Recognizing the loops of a bacterial redoxin with a helical minibinder

A surface built largely from loops poses a mixed chemical problem. Aromatic and aliphatic groups lie beside carboxylates and exposed backbone, so a partner has to cover the nonpolar patches without leaving polar groups unsatisfied. The target here, a redoxin superfamily protein from Pseudomonadota, presented such a surface to a 75-residue helical minibinder. All structures were computed, and every change in binding was a prediction, not a measurement.

Target sequence: MIARILTRFGIFLTLTAAFTVYAEDINKPLPACVLSTLNGGQTYDLQQFKGKVVYVDFWASWCGSCAKSFPYLNVLNDTYKDKGLQIIGINVDENVDDAKAFIESHPAQFSVAADASKQCATGFGVEAMPSTFLIDKKGIIRYVHLGFRAGETQDLEDKVAQLLAE

Starting binder sequence: SELERRTIEEGRPFIDYLVANPSNAEDAARAARQKRQFDAFVSLLQSATSPEAKEIVLENLIDFLQRVAEAAAAQ

The two are predicted to dock like this:
Amino acid sequence: MIARILTRFGIFLTLTAAFTVYAEDINKPLPACVLSTLNGGQTYDLQQFKGKVVYVDFWASWCGSCAKSFPYLNVLNDTYKDKGLQIIGINVDENVDDAKAFIESHPAQFSVAADASKQCATGFGVEAMPSTFLIDKKGIIRYVHLGFRAGETQDLEDKVAQLLAE
Amino acid sequence: SELERRTIEEGRPFIDYLVANPSNAEDAARAARQKRQFDAFVSLLQSATSPEAKEIVLENLIDFLQRVAEAAAAQ
């Protein structure tokens, strides 16, 4: 059983085609998005960050590519946090303990929040993990990026810098 | 897609086997977490409407099942 499953799943990893995933230009107002800390404490709405560029990263504990994105997000946070960037990693796990175990293994130097009900993820229209939303200083969603590939990080950083300069 | 259907059909019995056959309490807790994670993948995959989103979620599900299988084989 186990060996048969390993062979089947290992073989299909090479079928991921050369789909070039670019951040898409959009112009949508920020949906209602009420979040909590992972410990279930204070709640807040993303709209309170108007005046900053907001980098929203939706993630889940089962998402291997989310784990690969966290080192990049830590570097981006260190580079731009004092320049008006707010990074928020929004977790969608129903069981908060799964999210806490993930963070122990993949430390985040940026803000992490819980959306256990998926109210916020539904409002954003999240259909994949990870999903990135870049929000300008006026609270307008400007760019969406699905998935994470290391070759796409420069385009995302360029868009962050563009929004910061506006 | 046929790959999506087969991945779910083969993954579910494997995950259910791990839940039913833990070696100890730690193994049981891990299998229960893996079951919740598998169910979340399937839900997202079935709710995704764009082909790009479905492909990304399916790639992540296959990677997840491979990691679970590798961990189980190492025991």

In the starting model, the binder's second helix lay against target Trp62, and the following loop hydrogen-bonded to target Glu127. The third helix crossed target Ala128 and Leu146, while its far end and the first helix met the target's N-terminal segment. Each variant carried two binder substitutions and was compared with the working design, the best up to that point.

The first variant, Ala48Asn with Glu59Gln, ranked worse than the starting design. Binder Ala48, in the loop, had only grazed target Glu127, and Glu59, in the third helix, had grazed target Thr16 and Arg149. The variant could not be placed with confidence, and such marginal contacts did not explain why.

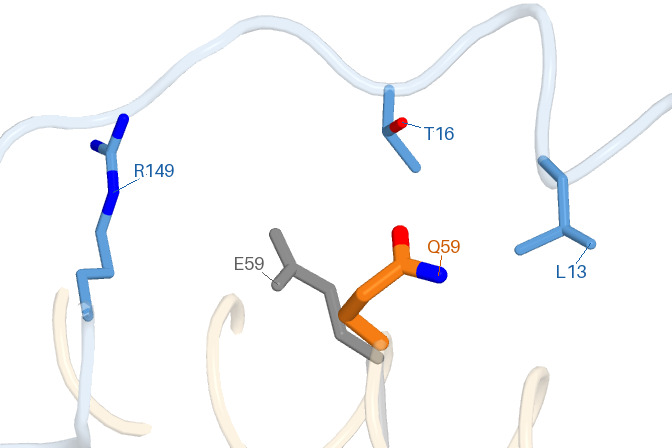
Glu59Gln near target Leu13, Thr16 and Arg149, with the old side chain in gray, the new one in orange and target residues in blue. Each close-up shows one of several predicted models, with close polar atoms joined by dashes; the discussion ignores those that don't recur across predictions.

Ala40Ile with Glu59Lys also came out behind in the prediction. Binder Ala40, in the second helix, had rested on target Trp62, where a branched side chain may have been too bulky, and lysine at 59 would bring positive charge near target Arg149. Without a reliable pose, both explanations remained conjecture.

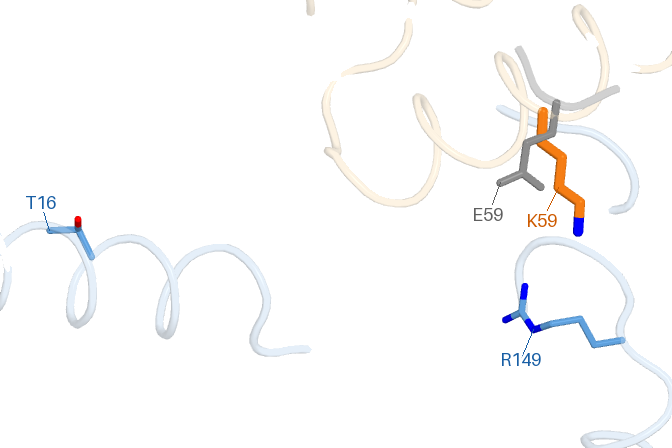
Glu59Lys with target Thr16 and Arg149.

With Gln37Ser and Ala53His, the modelled interface deteriorated sharply, and no dependable pose emerged. Binder Gln37 had lain against target Trp62, and Ala53, in the third helix, against target Glu127. Serine may have been too short to keep the first contact, or histidine too large for the second.

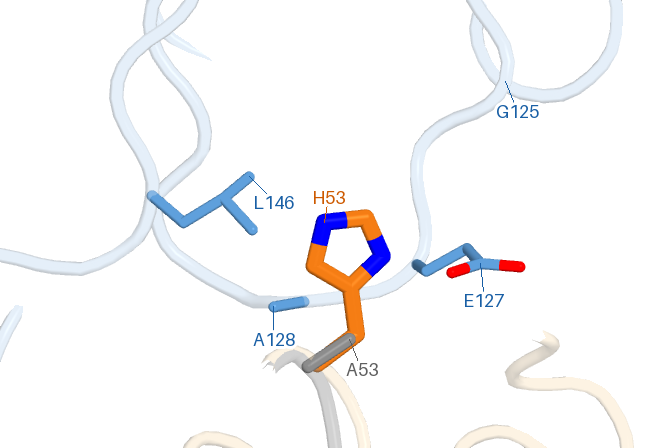
Ala53His, with the variant laid onto the earlier design's pose, beside target Gly125, Glu127, Ala128 and Leu146.

Arg33Trp with Ile62Val gave a poorer predicted binder. Arg33, in the second helix, had packed against target Asp98, whereas tryptophan only brushed that residue and Ser61. In the third helix, shortening binder Ile62 left little of its contact with target Phe9. Either loss could have mattered, and a large aromatic ring is an unpromising replacement for a cation beside a carboxylate.

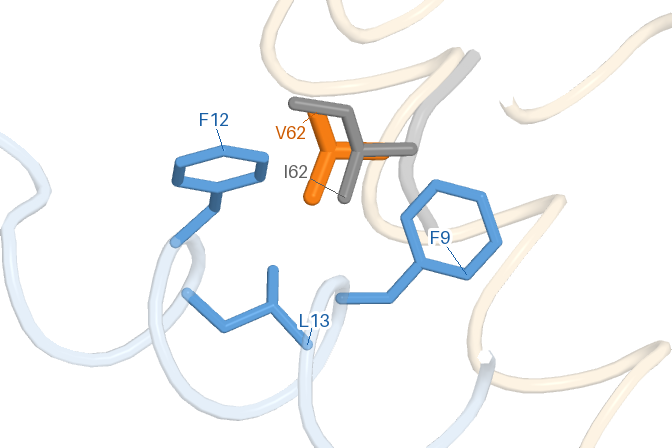
Ile62Val with target Phe9, Phe12 and Leu13.

Val57Phe with Phe64Ala, both in the third helix, ranked far worse. Binder Val57 had sat against target Ala128, and Phe64 had lightly touched target Trp62. The variant's placement was uncertain, but a phenyl ring could have crowded the close approach to Ala128, while alanine at 64 gave up considerable nonpolar surface.

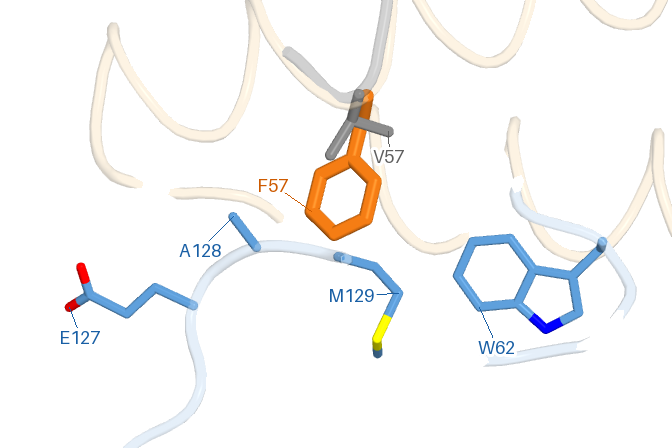
Val57Phe with target Trp62, Glu127, Ala128 and Met129.

Phe14Gly with Gln37Lys was predicted to bind worse and likewise lacked a credible pose. Binder Phe14, in the first helix, had contacted target Ile5; glycine offers no side chain and tends to loosen helices. Lysine replaced the neutral amide beside target Trp62. Both variants that altered Gln37 had thus fallen behind, although neither tested it alone.

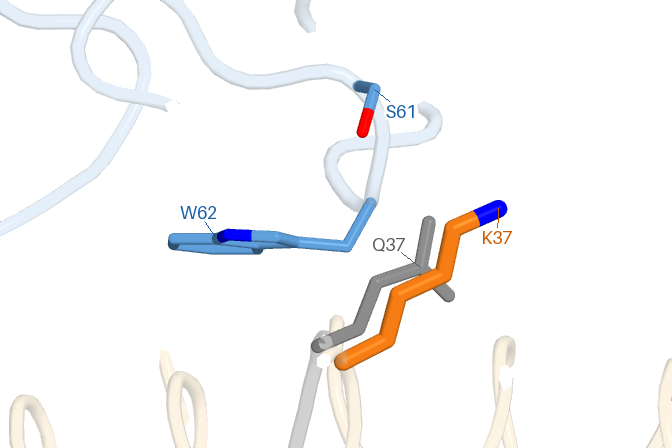
Gln37Lys with target Ser61 and Trp62.

Arg36Tyr with Leu44Met, both in the second helix, left the ranking about level. Position 36 traded a salt bridge with target Asp98 for packing on Trp62 and a hydrogen bond to Asp93. Methionine kept the leucine's contacts with target Trp62, Glu127 and Ala128 and added Met129, while binder Glu52 and Ala72 picked up target Phe19 and Ile2. The gains may simply have offset the lost ion pair, and the starting design was retained.

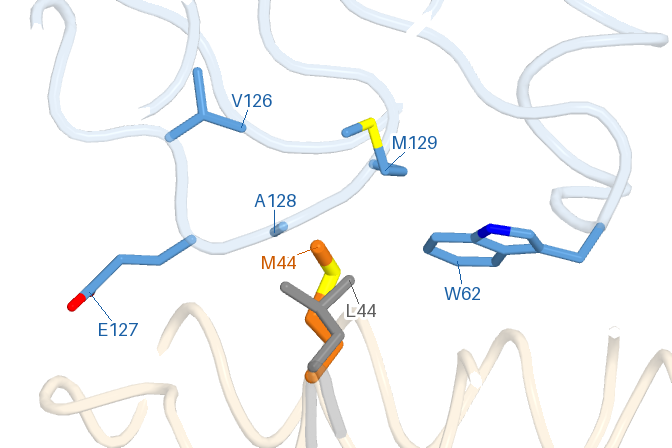
Leu44Met with target Trp62, Val126, Glu127, Ala128 and Met129.

Glu55Pro with Ala72Glu also made little difference to the prediction. These third-helix residues had barely reached target Thr16 and Ile2, respectively, and neither replacement held a steady contact. Even proline, usually disruptive in a helix, was accommodated here, and apparently neither contact had contributed much.

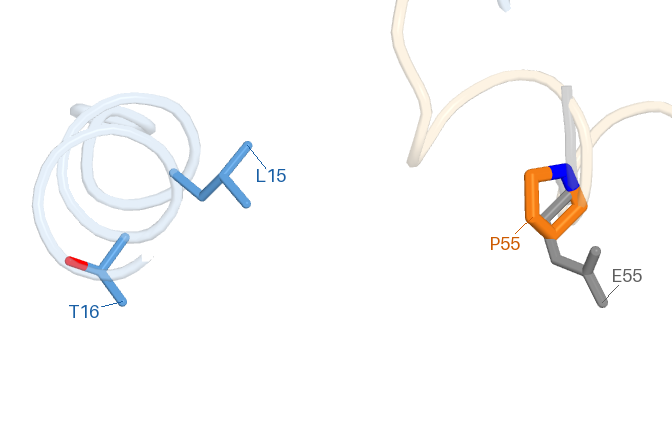
Glu55Pro with target Leu15 and Thr16.

With Arg33Gln and Leu44Trp, the modelled interface improved greatly. Tryptophan at 44 kept target Trp62 and Glu127, gave up Ala128, and extended to Val92, Lys118, Val126 and Met129. Its broad indole seemed to fill a largely nonpolar recess that leucine and methionine had only partly occupied. Gln33 formed a hydrogen bond to target Asp98 where arginine had packed against it, and binder Ile56 lost touch with target Gly147. Both substitutions were carried into a new working design.

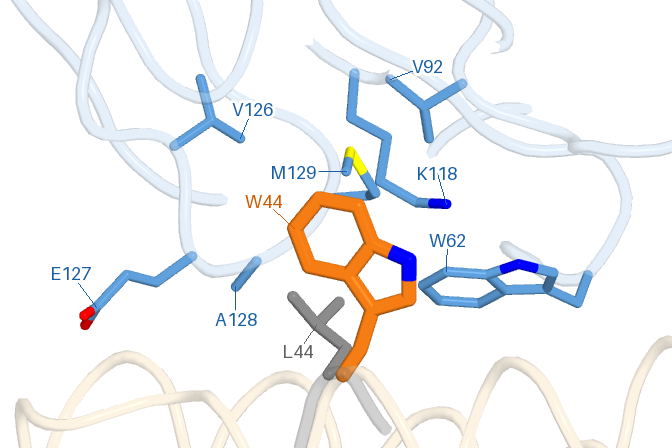
Leu44Trp with target Trp62, Val92, Lys118, Val126, Glu127, Ala128 and Met129.

Phe14Glu with Glu70Tyr ranked about the same as this new design. Binder positions 14 and 70 lost their contacts with target Ile5 and Leu6. The pose shifted, and binder Leu3, Glu10 and Tyr17 also parted from target Phe12, Arg8 and Met1. That so much could go at so little cost suggested that the target's N-terminal segment was a minor part of the site.

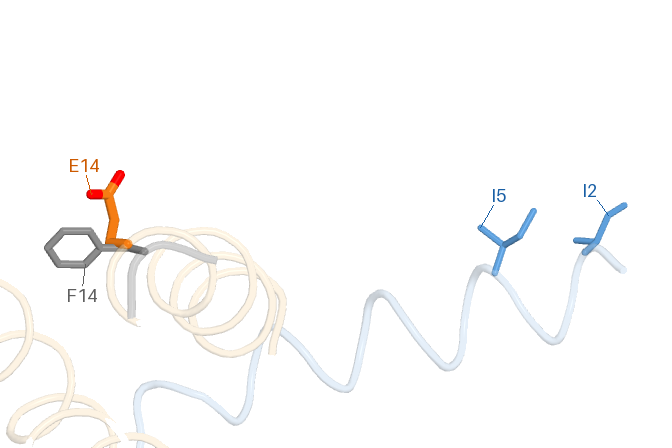
Phe14Glu with target Ile2 and Ile5.

Arg6Tyr with Gln66His similarly left predicted binding about unchanged. In the first helix, tyrosine relieved the like-charge pairing with target Arg8, hydrogen-bonding to it and packing against Phe12, although binder Glu10 lost its packing on Arg8. His66, like the glutamine before it, only skimmed target Leu6, Phe9 and Gly10. Tidier chemistry along this segment brought no evident benefit, and neither substitution was kept.

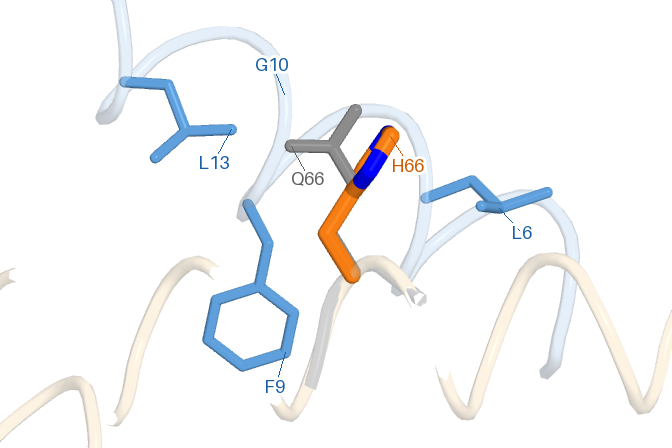
Gln66His with target Leu6, Phe9, Gly10 and Leu13.

Trp44Leu with Ser50Gly came out far behind in the prediction. Leucine reached only target Glu127 and Ala128, surrendering Trp62, Val92, Lys118, Val126 and Met129. Added packing of binder Gln33 on target Asp98 and Ile56 on Gly147 did not compensate, and Glu10 lost its packing on target Arg8. Because Gly50 preserved the loop's backbone hydrogen bond to Glu127 and Gln33 was still present, the result pointed to Trp44 as the main source of the earlier gain, though glycine's flexibility may have added to the loss.

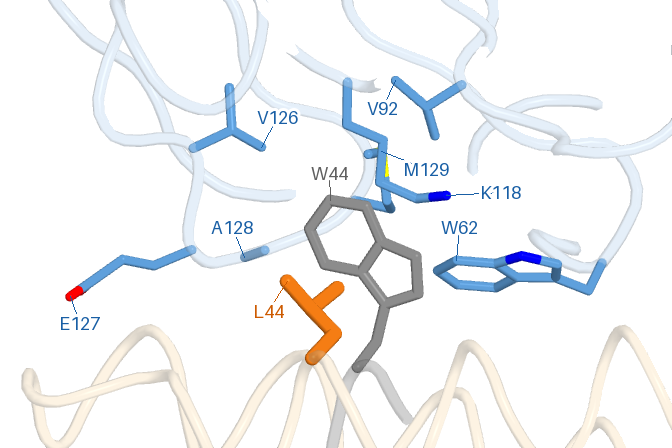
Trp44Leu with target Trp62, Val92, Lys118, Val126, Glu127, Ala128 and Met129.

Glu10Met with Ser50Pro was a poorer predicted binder. Methionine lost the salt bridge to target Arg8, the pose shifted, and binder Leu3, Phe14 and Tyr17 left the N-terminal segment. Proline, which has no amide hydrogen to donate, merely packed against target Glu127 where serine had made a backbone hydrogen bond. Since a similar release of the first helix had been tolerated before, the missing loop bond was the likelier cause.

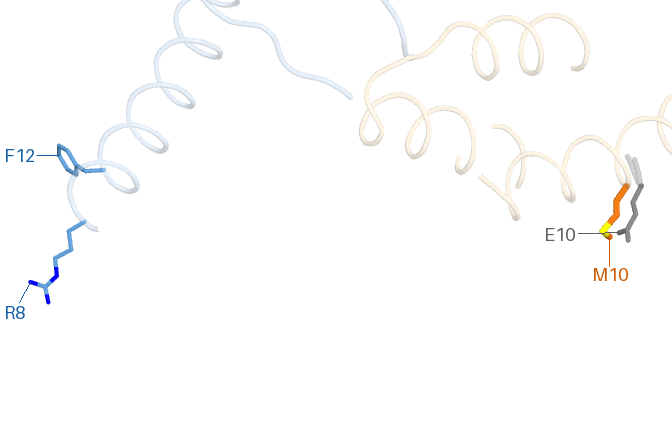
Glu10Met with target Arg8 and Phe12.

Phe41Val with Glu52Arg was predicted to bind far better. Binder Glu52, in the third helix, had rested on target Phe19 in the working design and had lain close to the like-charged Glu24 at the start. Arginine formed a salt bridge with Glu24 and packed against Leu146, a sensible match for an acid beside a nonpolar patch.

In the second helix, the smaller Val41 still contacted target Trp62 and may have let the binder settle differently around it. Binder Asn60 and Phe64 now packed on that tryptophan and Arg67 hydrogen-bonded to its backbone, while Ala40 lost contact with it and Glu55 left target Phe19. The two contributions could not be separated, and both substitutions entered the working design.

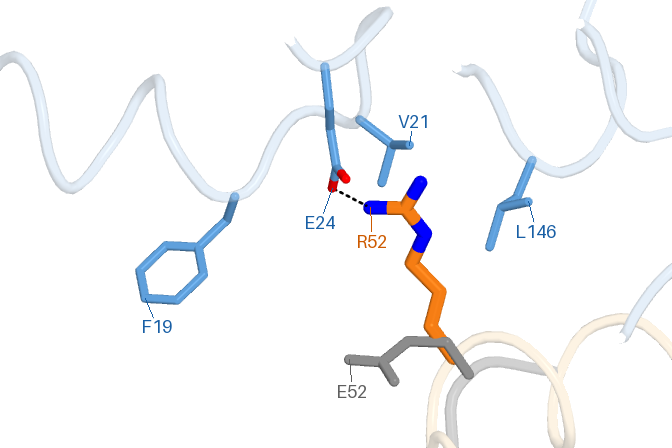
Glu52Arg with target Phe19, Val21, Glu24 and Leu146.

Ala48Gly with Ile56Val produced no clear change in rank and was not adopted. Glycine grazed target Glu127 much as alanine had. Valine, in the third helix, held target Ala128 and Leu146 but no longer reached Gly147, and binder Arg52 gained a contact with target Tyr22. Either branched aliphatic residue appeared adequate for this patch.

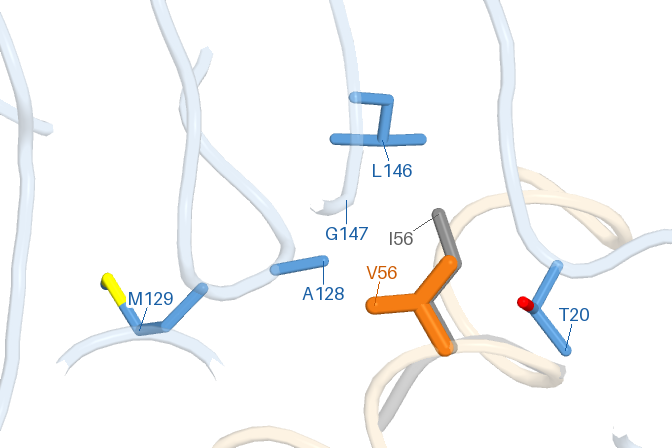
Ile56Val, with the old binder laid onto the new pose, beside target Thr20, Ala128, Met129, Leu146 and Gly147.

With Phe64Ile and Arg67His, the modelled interface deteriorated. Isoleucine still packed against target Trp62, but the shorter His67 made no steady contact where arginine had reached the Trp62 backbone. Hydrogen bonds from binder Gln37 to target Ser61 and from binder Asn60 to target Ser65 also disappeared, suggesting that the polar contacts around this loop depended on one another.

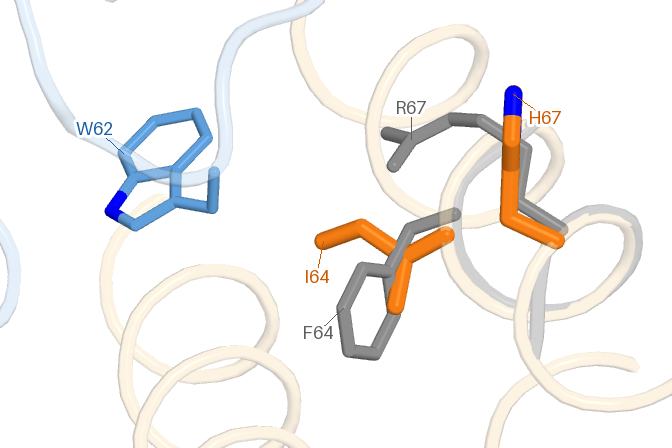
Phe64Ile and Arg67His, with the old binder laid onto the new pose, beside target Trp62.

The best design therefore carried Arg33Gln, Phe41Val, Leu44Trp and Glu52Arg. It ranked far better than the start, and its interface was predicted with confidence.

Final binder sequence: SELERRTIEEGRPFIDYLVANPSNAEDAARAAQQKRQFDAVVSWLQSATSPRAKEIVLENLIDFLQRVAEAAAAQ

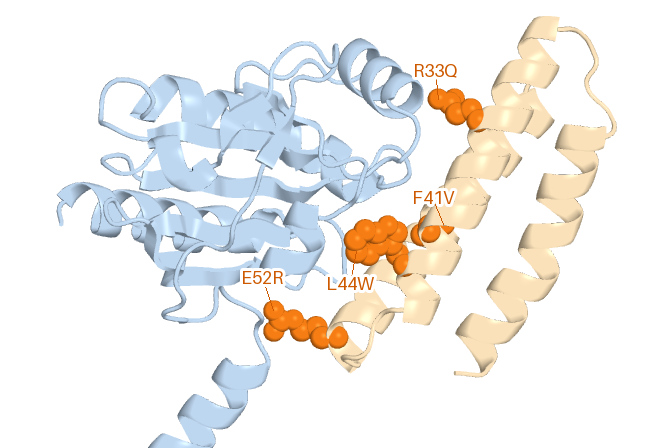
The final complex, with the target in pale blue, the binder in pale orange and side chains that differ from the start as orange spheres.

The predictions favored a binder that gripped the target's Trp62 and Glu127 loops with its second and third helices. The best-supported preference was tryptophan at binder position 44, spanning target Trp62, Val92, Lys118, Val126, Glu127 and Met129. Binder Gln37, Val41, Asn60 and Phe64 further enclosed Trp62, with the two amides and the long Arg67 supplying hydrogen bonds along that loop. Compact side chains at 53 and 57 and a branched aliphatic one at 56 suited the stretch around target Ala128. The target's acids were met by polar partners: Arg52 for Glu24, Gln33 and Arg36 for Asp98, and Thr49 and the backbone of Ser50 for Glu127.

Although substitutions were always tested in pairs, the predictions argued against leucine at 44, proline at 50, bulky rings at 33, 53 or 57, and shortening or replacing Gln37, Phe64 or Arg67. They gave little reason to pursue more contact with the target's N-terminal segment.